The target was a carrier domain-containing protein from Pseudomonadota.

Target sequence: MSDNSMAVTENKIKEIVEVALDKELDEFSMSANFYEEYEMDSLGAVALLVEMQKGFKVKVPEAEMPKILTGNDLRELIVKLIRNKNDADGK

Starting nanobody, numbered sequentially along the chain: EVQLVESGGGQVETGGSLRLSCQASGSVSSILWTAWFRQRPGKEREFVATIESSDGRTTYGSSVKGRFTISRDNAKSTVYLQMNSLKPEDTAVYYCYAQMRTSYSWGQGTQVTVSS

Backbone model:
């Protein structure tokens, strides 16, 4: 079994968001809107895209970037991308 | 809702310069940040540069840092990409992108071709 499909945990997502924001979050909620709760900005959003690709070894299409407003959005997208990669049909 | 229109693309020789424009219309006050992405032949879209609406702070992709400059003219609701020292590998369709709190918008793209 691939570790990628089992590694999509809340702790992993928190870590990726913290690296993207370049700060530690005392309280992290999977439902919190990054722009409203964590002061996400353009630097953080671009870094998040990079960290998602590195952390889960997937290619994140640019069209998906705008849909990532919460940890739940991030998790949903990563699960989808890992599934597509496992089908060996990545674009 | 926000609409984005890019312009300024074209063909230029290696070492040359171009300036791209991205004009926004609609609910332009809702834009949190604007960006340029590009799609090189056979590649996925990749990040080029961003500019924050609130304070004008910028970021750049490593392949363009030092050669490209993103800037804005708020009176014209326009964001620019000044591209200097162009290389053949900069050949791409360049897309303008706007991020709002709960939505987003892409422009149609403008072709830049850098010849040897």
């Amino acid at each position: 079994m691939s570790d990628n499909s089992m590694a999509v945990t809340e702790n992993k997502i928190k870590e990726i968001v913290e690296v993207a924001l370049d700060k530690e979050l005392d309280e992290f909620s999977m439902s919190a809107n990054f722009y409203e709760e964590y002061e996400m900005d353009s630097l953080g959003a671009v870094a998040l895209l990079v960290e998602m690709q590195k952390g889960f070894k997937v290619k994140v299409p640019e069209a998906e970037m705008p849909k990532i407003l919460t940890g739940n959005d991030l998790r949903e997208l990563i699960v989808k991308l890992i599934r597509n990669k496992n089908d060996a049909d990545g674009k | 809702e926000v609409q984005l229109v890019e312009s300024g693309g074209g063909q230029v020789e290696t070492g040359g310069s171009l300036r791209l424009s991205c004009q926004a219309s609609g609910s332009v006050s809702s834009i949190l940040w604007t960006a340029w992405f590009r799609q090189r032949p056979g590649k996925e879209r990749e990040f080029v540069a961003t500019i924050e609406s609130s304070d004008g702070r910028t970021t750049y992709g490593s392949s363009v840092k030092g050669r490209f400059t993103i800037s804005r003219d708020n009176a014209k609701s326009t964001v620019y990409l000044q591209m200097n020292s162009l290389k053949p590998e900069d050949t791409a369709v360049y897309y303008c992108y706007a991020q709002m709190r709960t939505s987003y918008s892409w422009g149609q793209g403008t072709q830049v071709t850098v010849s040897s």

All structures and binding outcomes below were computed, and none was measured experimentally.

## Variant 1: Y97N/R101H

The first variant combined the substitutions Y97N/R101H in CDR3 of the starting nanobody, where Y97 lay against target P66 and R101 against target E36. It was a much better predicted binder and became the template, the design on which further substitutions were made.

N97 still touched P66, while H101 contacted target Y35 and E36 and hydrogen-bonded through its backbone to target N33. The binder's framework also gained contacts, F37 with target A63 and F47 with target E62 and M65. This suggested a closer overall fit, although the variant alone could not show which substitution was responsible.

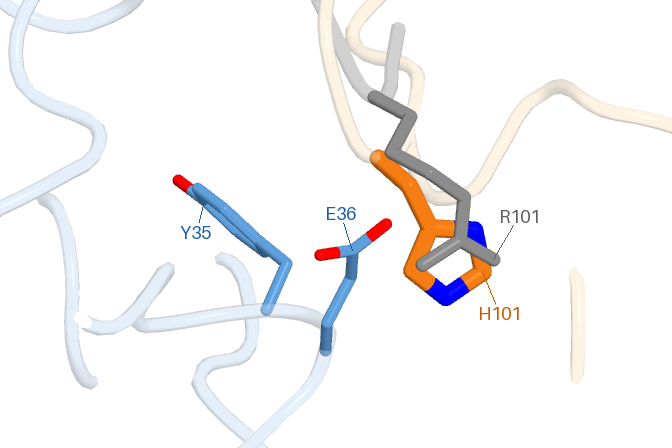
R101H beside target Y35 and E36, with the old side chain in gray, the new one in orange and target residues in blue. The close-ups each come from a single predicted structure, whose polar contacts are dashed; the discussion ignores those that don't recur across predictions.

## Variant 2: L32Y

L32Y placed an aromatic ring at a CDR1 position where leucine rested on target Y35. The result was a poorer predicted binder than the template.

Y32 kept the Y35 contact, and binder T50 gained a hydrogen bond to target S42, so the contacts did not explain the decline. The smaller, more flexible leucine may simply have fitted the target's ring better.

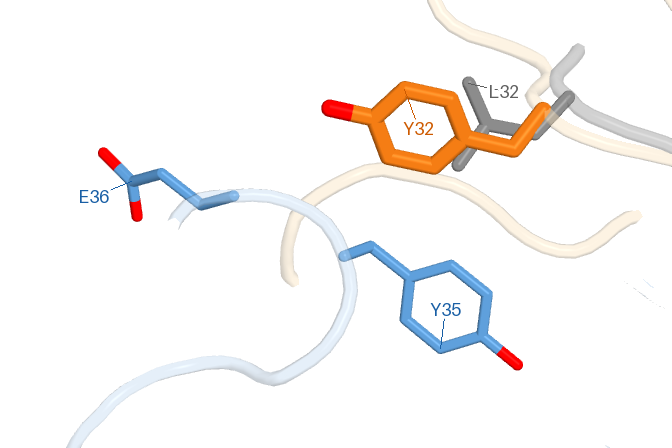
L32Y with target Y35 and E36.

## Variant 3: W33K

In CDR1, W33 lay against target Y35, S42 and M65. Replacing it with lysine, W33K, gave a much poorer predicted binder.

No reliable binding pose emerged. A narrow, charged side chain probably could not replace the broad indole ring against the largely nonpolar surfaces of Y35 and M65.

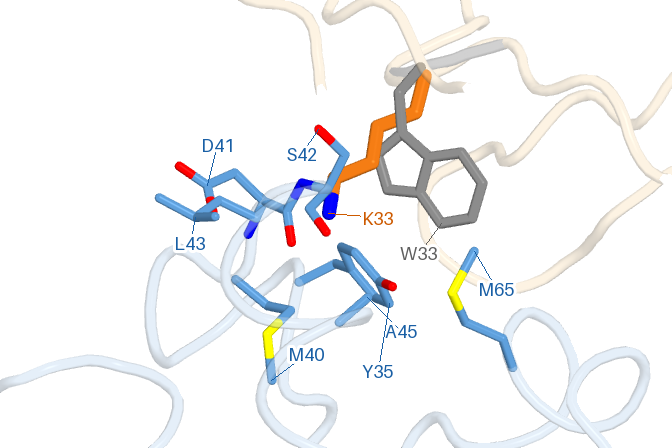
W33K overlaid on the template's pose, with target Y35, M40, D41, S42, L43, A45 and M65.

## Variant 4: H101R

H101R restored the original arginine while retaining N97. The histidine it replaced touched target Y35 and E36 and made a backbone hydrogen bond to target N33. As a predicted binder, this variant was on a par with the template, which was kept.

R101 made the same contacts, including the hydrogen bond. Because the variant differed from the starting nanobody only by Y97N, that substitution appeared to account for the earlier gain. The shorter side chain at 97 may have let the binder settle more closely around target P66.

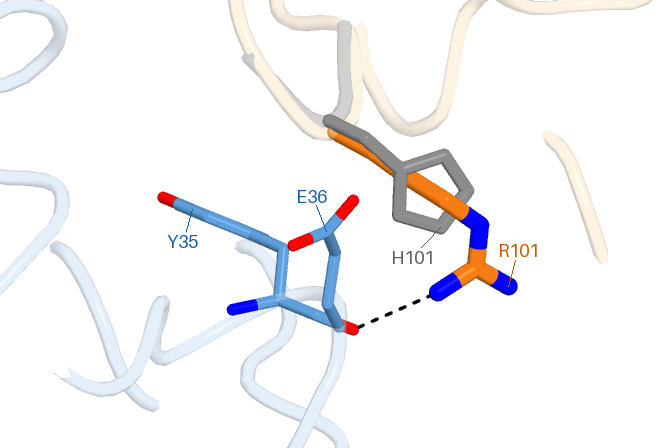
H101R with target Y35 and E36.

## Variant 5: E52Y

E52Y altered a CDR2 glutamate that hydrogen-bonded to the side chain and backbone of target S42, but also touched the similarly charged target D41. The variant was a far poorer predicted binder.

Its position on the target could not be modelled with confidence. Any relief from charge repulsion was presumably outweighed by losing the carboxylate's hydrogen bonds, or by the bulk of tyrosine.

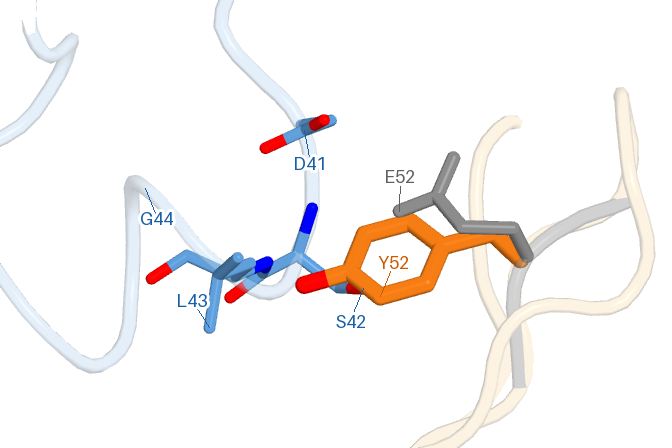
E52Y overlaid on the template's pose, with target D41, S42, L43 and G44.

## Variant 6: T50H

Binder T50, also in CDR2, sat against target S42 and was changed to histidine. T50H made the nanobody a much poorer predicted binder.

The modelled complex was too uncertain to assign contacts. With binder W33 and E52 also gathered around S42, there was probably too little room for an imidazole ring.

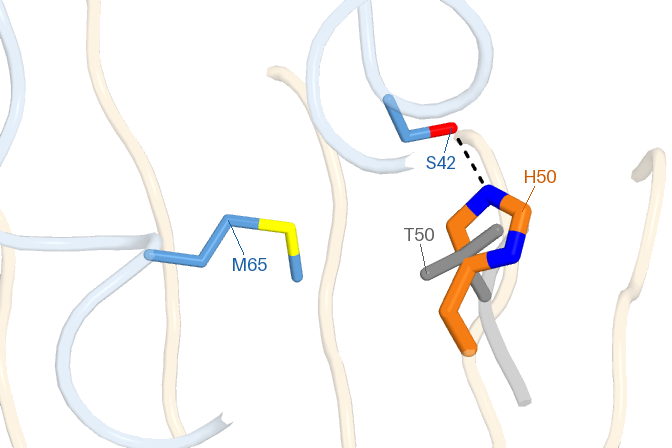
T50H with target S42 and M65.

## Variant 7: W33Q

W33Q put a neutral amide in place of the tryptophan that contacted target Y35, S42 and M65. A far poorer predicted binder resulted.

As with lysine, no dependable pose was found. Since glutamine carries no charge, loss of the large aromatic surface was the likelier common cause.

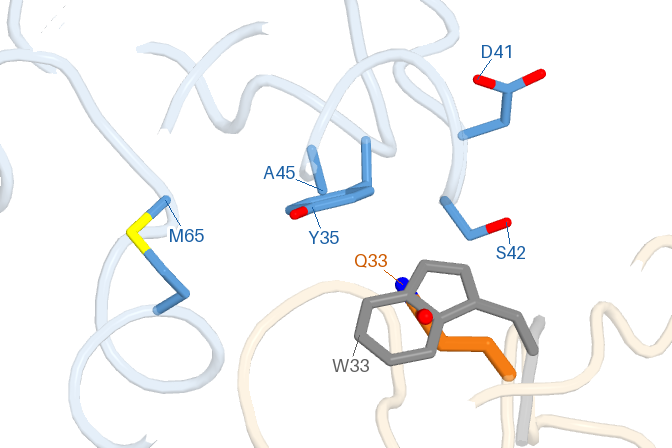
W33Q with target Y35, D41, S42, A45 and M65.

## Variant 8: T102F/Y104F

T102F/Y104F introduced two phenylalanines into CDR3. In the template, T102 only grazed target N33, E36 and L69, whereas Y104 rested on target P66 and K67. The double variant was a much poorer predicted binder.

F102 lay against E36, and F104 retained the P66 and K67 contacts. A bulky nonpolar ring beside an acidic residue may have been unfavorable, or the tyrosine hydroxyl may have mattered, but the two effects could not be separated.

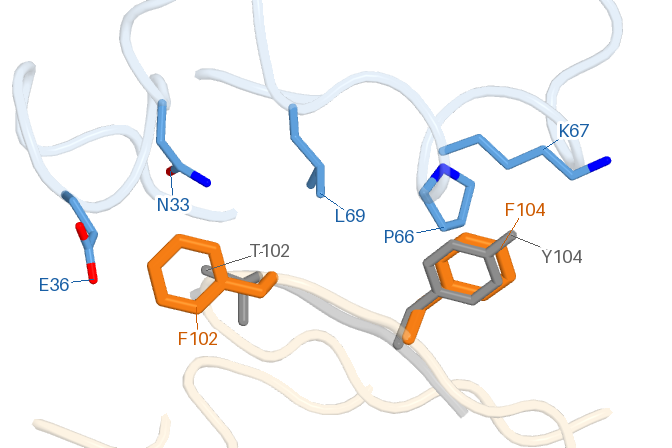
T102F/Y104F with target N33, E36, P66, K67 and L69.

## Variant 9: T50W/H101I

T50W/H101I changed both the threonine against target S42 and the histidine that engaged target N33, Y35 and E36. Together, the substitutions produced a far poorer predicted binder.

The binding mode was left unresolved. Crowding by tryptophan at 50 would be consistent with the T50H result, although a contribution from the β-branched isoleucine could not be excluded.

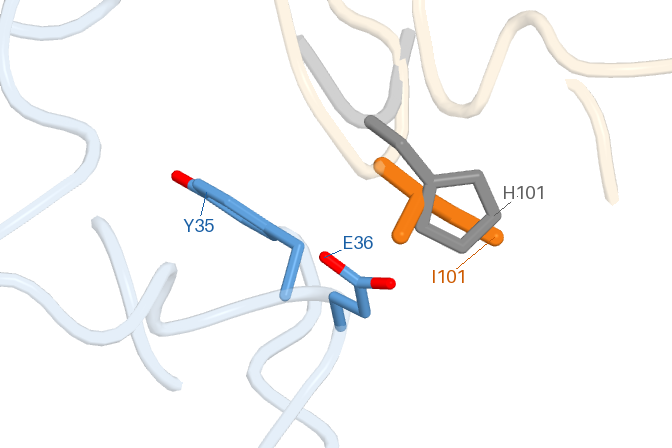
H101I with target Y35 and E36.

## Variant 10: Y104E

Y104E exchanged the CDR3 ring lying on target P66 and K67 for an acidic side chain. This variant was a much poorer predicted binder than the template.

It could not be placed reliably on the target. Glutamate might in principle pair with K67, but aromatic packing against the proline and the lysine's aliphatic stem was apparently worth more.

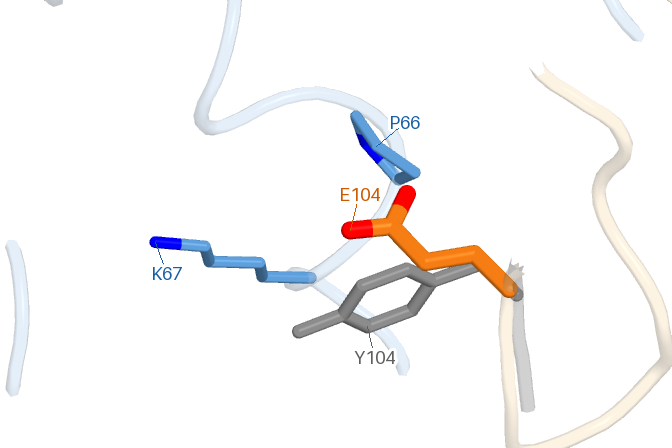
Y104E overlaid on the template's pose, with target P66 and K67.

## Variant 11: Q99M

Q99, in CDR3, touched target Y35 and P66. With Q99M, the nanobody was neither a better nor a poorer predicted binder, and glutamine was retained.

M99 preserved both contacts, and binder W33 additionally reached P66. The two side chains are similar in length, which suggested that filling this space mattered more than polarity.

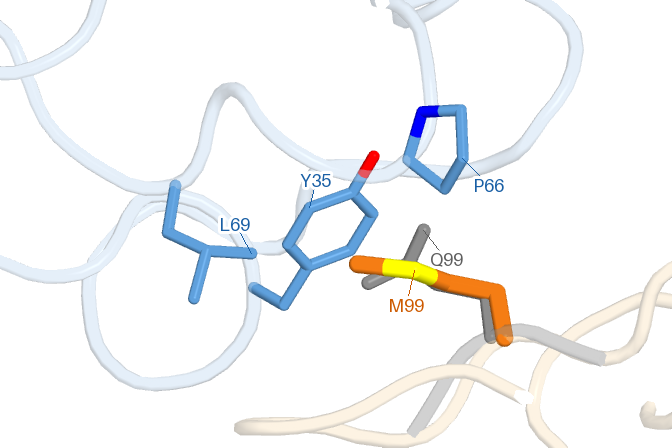
Q99M with target Y35, P66 and L69.

## Variant 12: T102G

T102G removed the side chain of a residue that made only marginal contact with target N33, E36 and L69. The variant was a poorer predicted binder.

G102 still brushed N33 and L69, but no longer E36. So small a change in contacts hardly explained the result, and glycine may instead have made CDR3 too flexible.

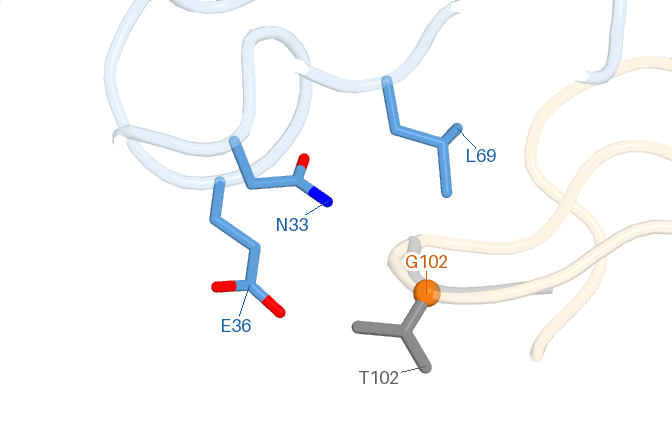
T102G with target N33, E36 and L69.

## Variant 13: H101L

H101L placed an aliphatic side chain where histidine met target Y35 and E36 and bonded through its backbone to target N33. This gave a better predicted binder, which became the new template, carrying N97 and L101.

L101 kept the same partners and the backbone hydrogen bond. Leucine may have packed against the Y35 ring and the methylene groups of E36 more favorably than the polar histidine or arginine. A positive charge near E36 was apparently unnecessary.

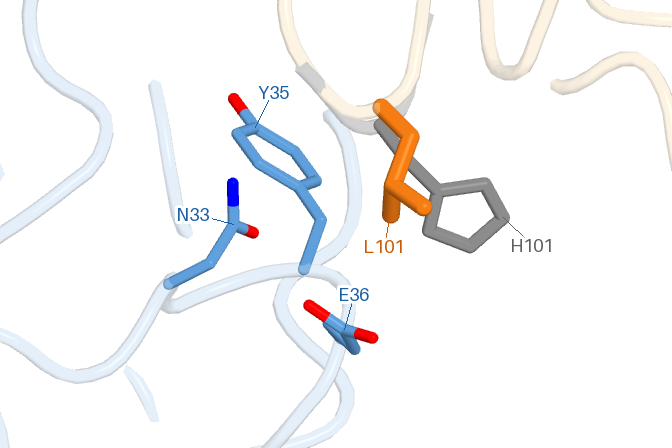
H101L with target N33, Y35 and E36.

## Variant 14: T102S

In the new template, T102 lightly touched target N33 and L69. T102S, which removed a methyl group, gave an essentially equivalent predicted binder, and the template was unchanged.

S102 made the same faint contacts. Taken with the glycine variant, this suggested that a small side chain was enough, perhaps to maintain the loop's shape.

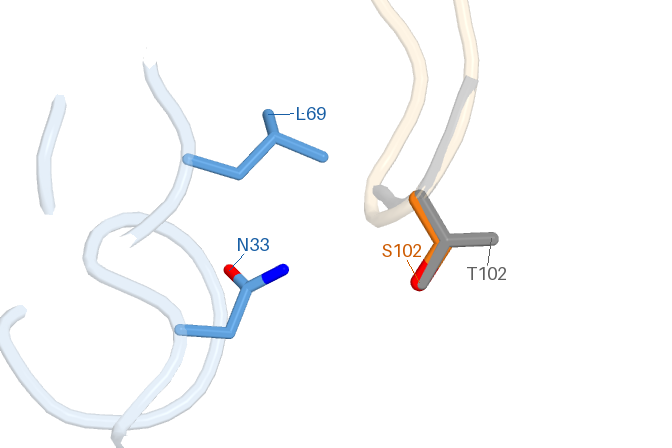
T102S with target N33 and L69.

## Variant 15: E52Y

E52Y was tested again, now alongside L101. The glutamate still lay against target D41 and S42 and hydrogen-bonded to the serine's side chain and backbone. The variant was a far poorer predicted binder than the template.

Once more, no trustworthy pose was obtained. The change in CDR3 evidently did not offset the probable disruption around S42.

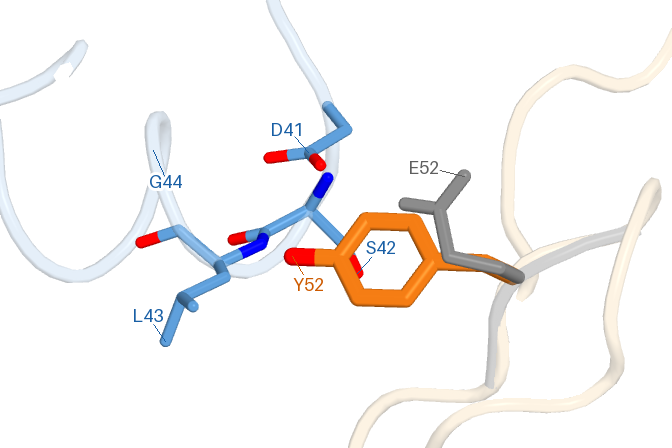
E52Y overlaid on the template's pose, with target D41, S42, L43 and G44.

## Variant 16: R57P/Y104N

R57P/Y104N replaced the CDR2 arginine that formed a salt bridge with target D41 and the CDR3 tyrosine that lay on target P66 and K67. The combination yielded a much poorer predicted binder.

The prediction did not settle on a credible complex. Proline could not form the salt bridge and may have distorted CDR2, while asparagine lacked the ring at 104. Either change could have been responsible.

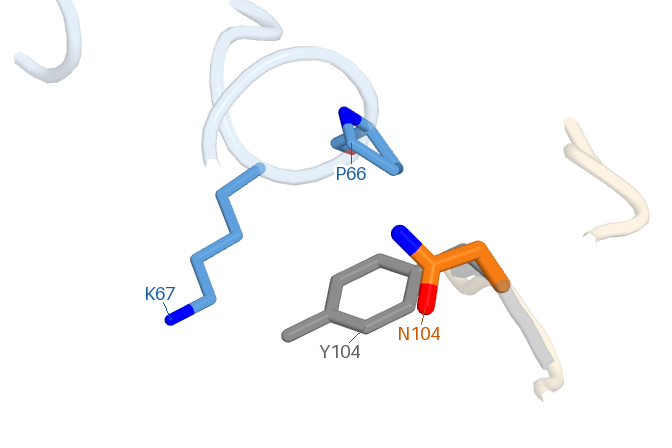
Y104N overlaid on the template's pose, with target P66 and K67.

## Final design and target preferences

The best design was variant 13, which differed from the starting nanobody by Y97N/R101L. It was a much better predicted binder than that nanobody, and its interface was modelled with confidence.

Final sequence: EVQLVESGGGQVETGGSLRLSCQASGSVSSILWTAWFRQRPGKEREFVATIESSDGRTTYGSSVKGRFTISRDNAKSTVYLQMNSLKPEDTAVYYCNAQMLTSYSWGQGTQVTVSS

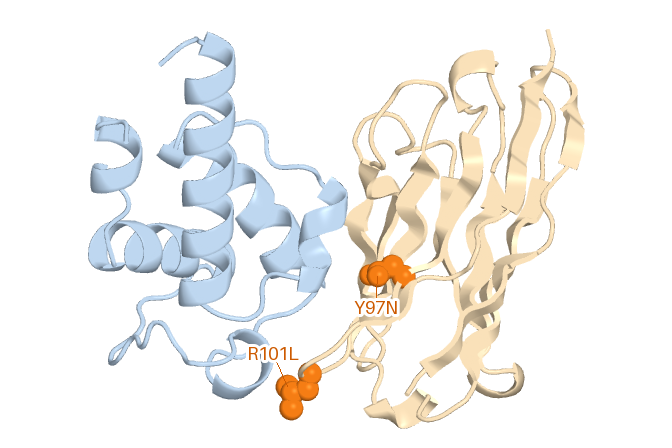
The final complex, with the target in pale blue, the binder in pale orange and side chains that differ from the start as orange spheres.

Around target Y35, the predictions favored nonpolar packing: leucine rather than tyrosine at binder position 32, tryptophan at 33, which also reached target S42 and M65, and leucine at 101, whose backbone bonded to target N33. At target D41 and S42, they favored a compact polar arrangement, with binder T50 and E52 hydrogen-bonding to the serine. Binder R57 paired with the aspartate, although it was never changed alone.

Near target P66, the predictions preferred asparagine to tyrosine at binder position 97, accepted glutamine or methionine at 99, and favored keeping tyrosine at 104. Threonine or serine sufficed at 102. Binder F37, R45, F47, T59 and W106, none of which was varied, extended the interface over target V46, E62, A63 and M65.

The predictions disfavored trading W33 for a flexible polar residue, placing rings at 50 or 52, putting glutamate at 104 and introducing glycine at 102.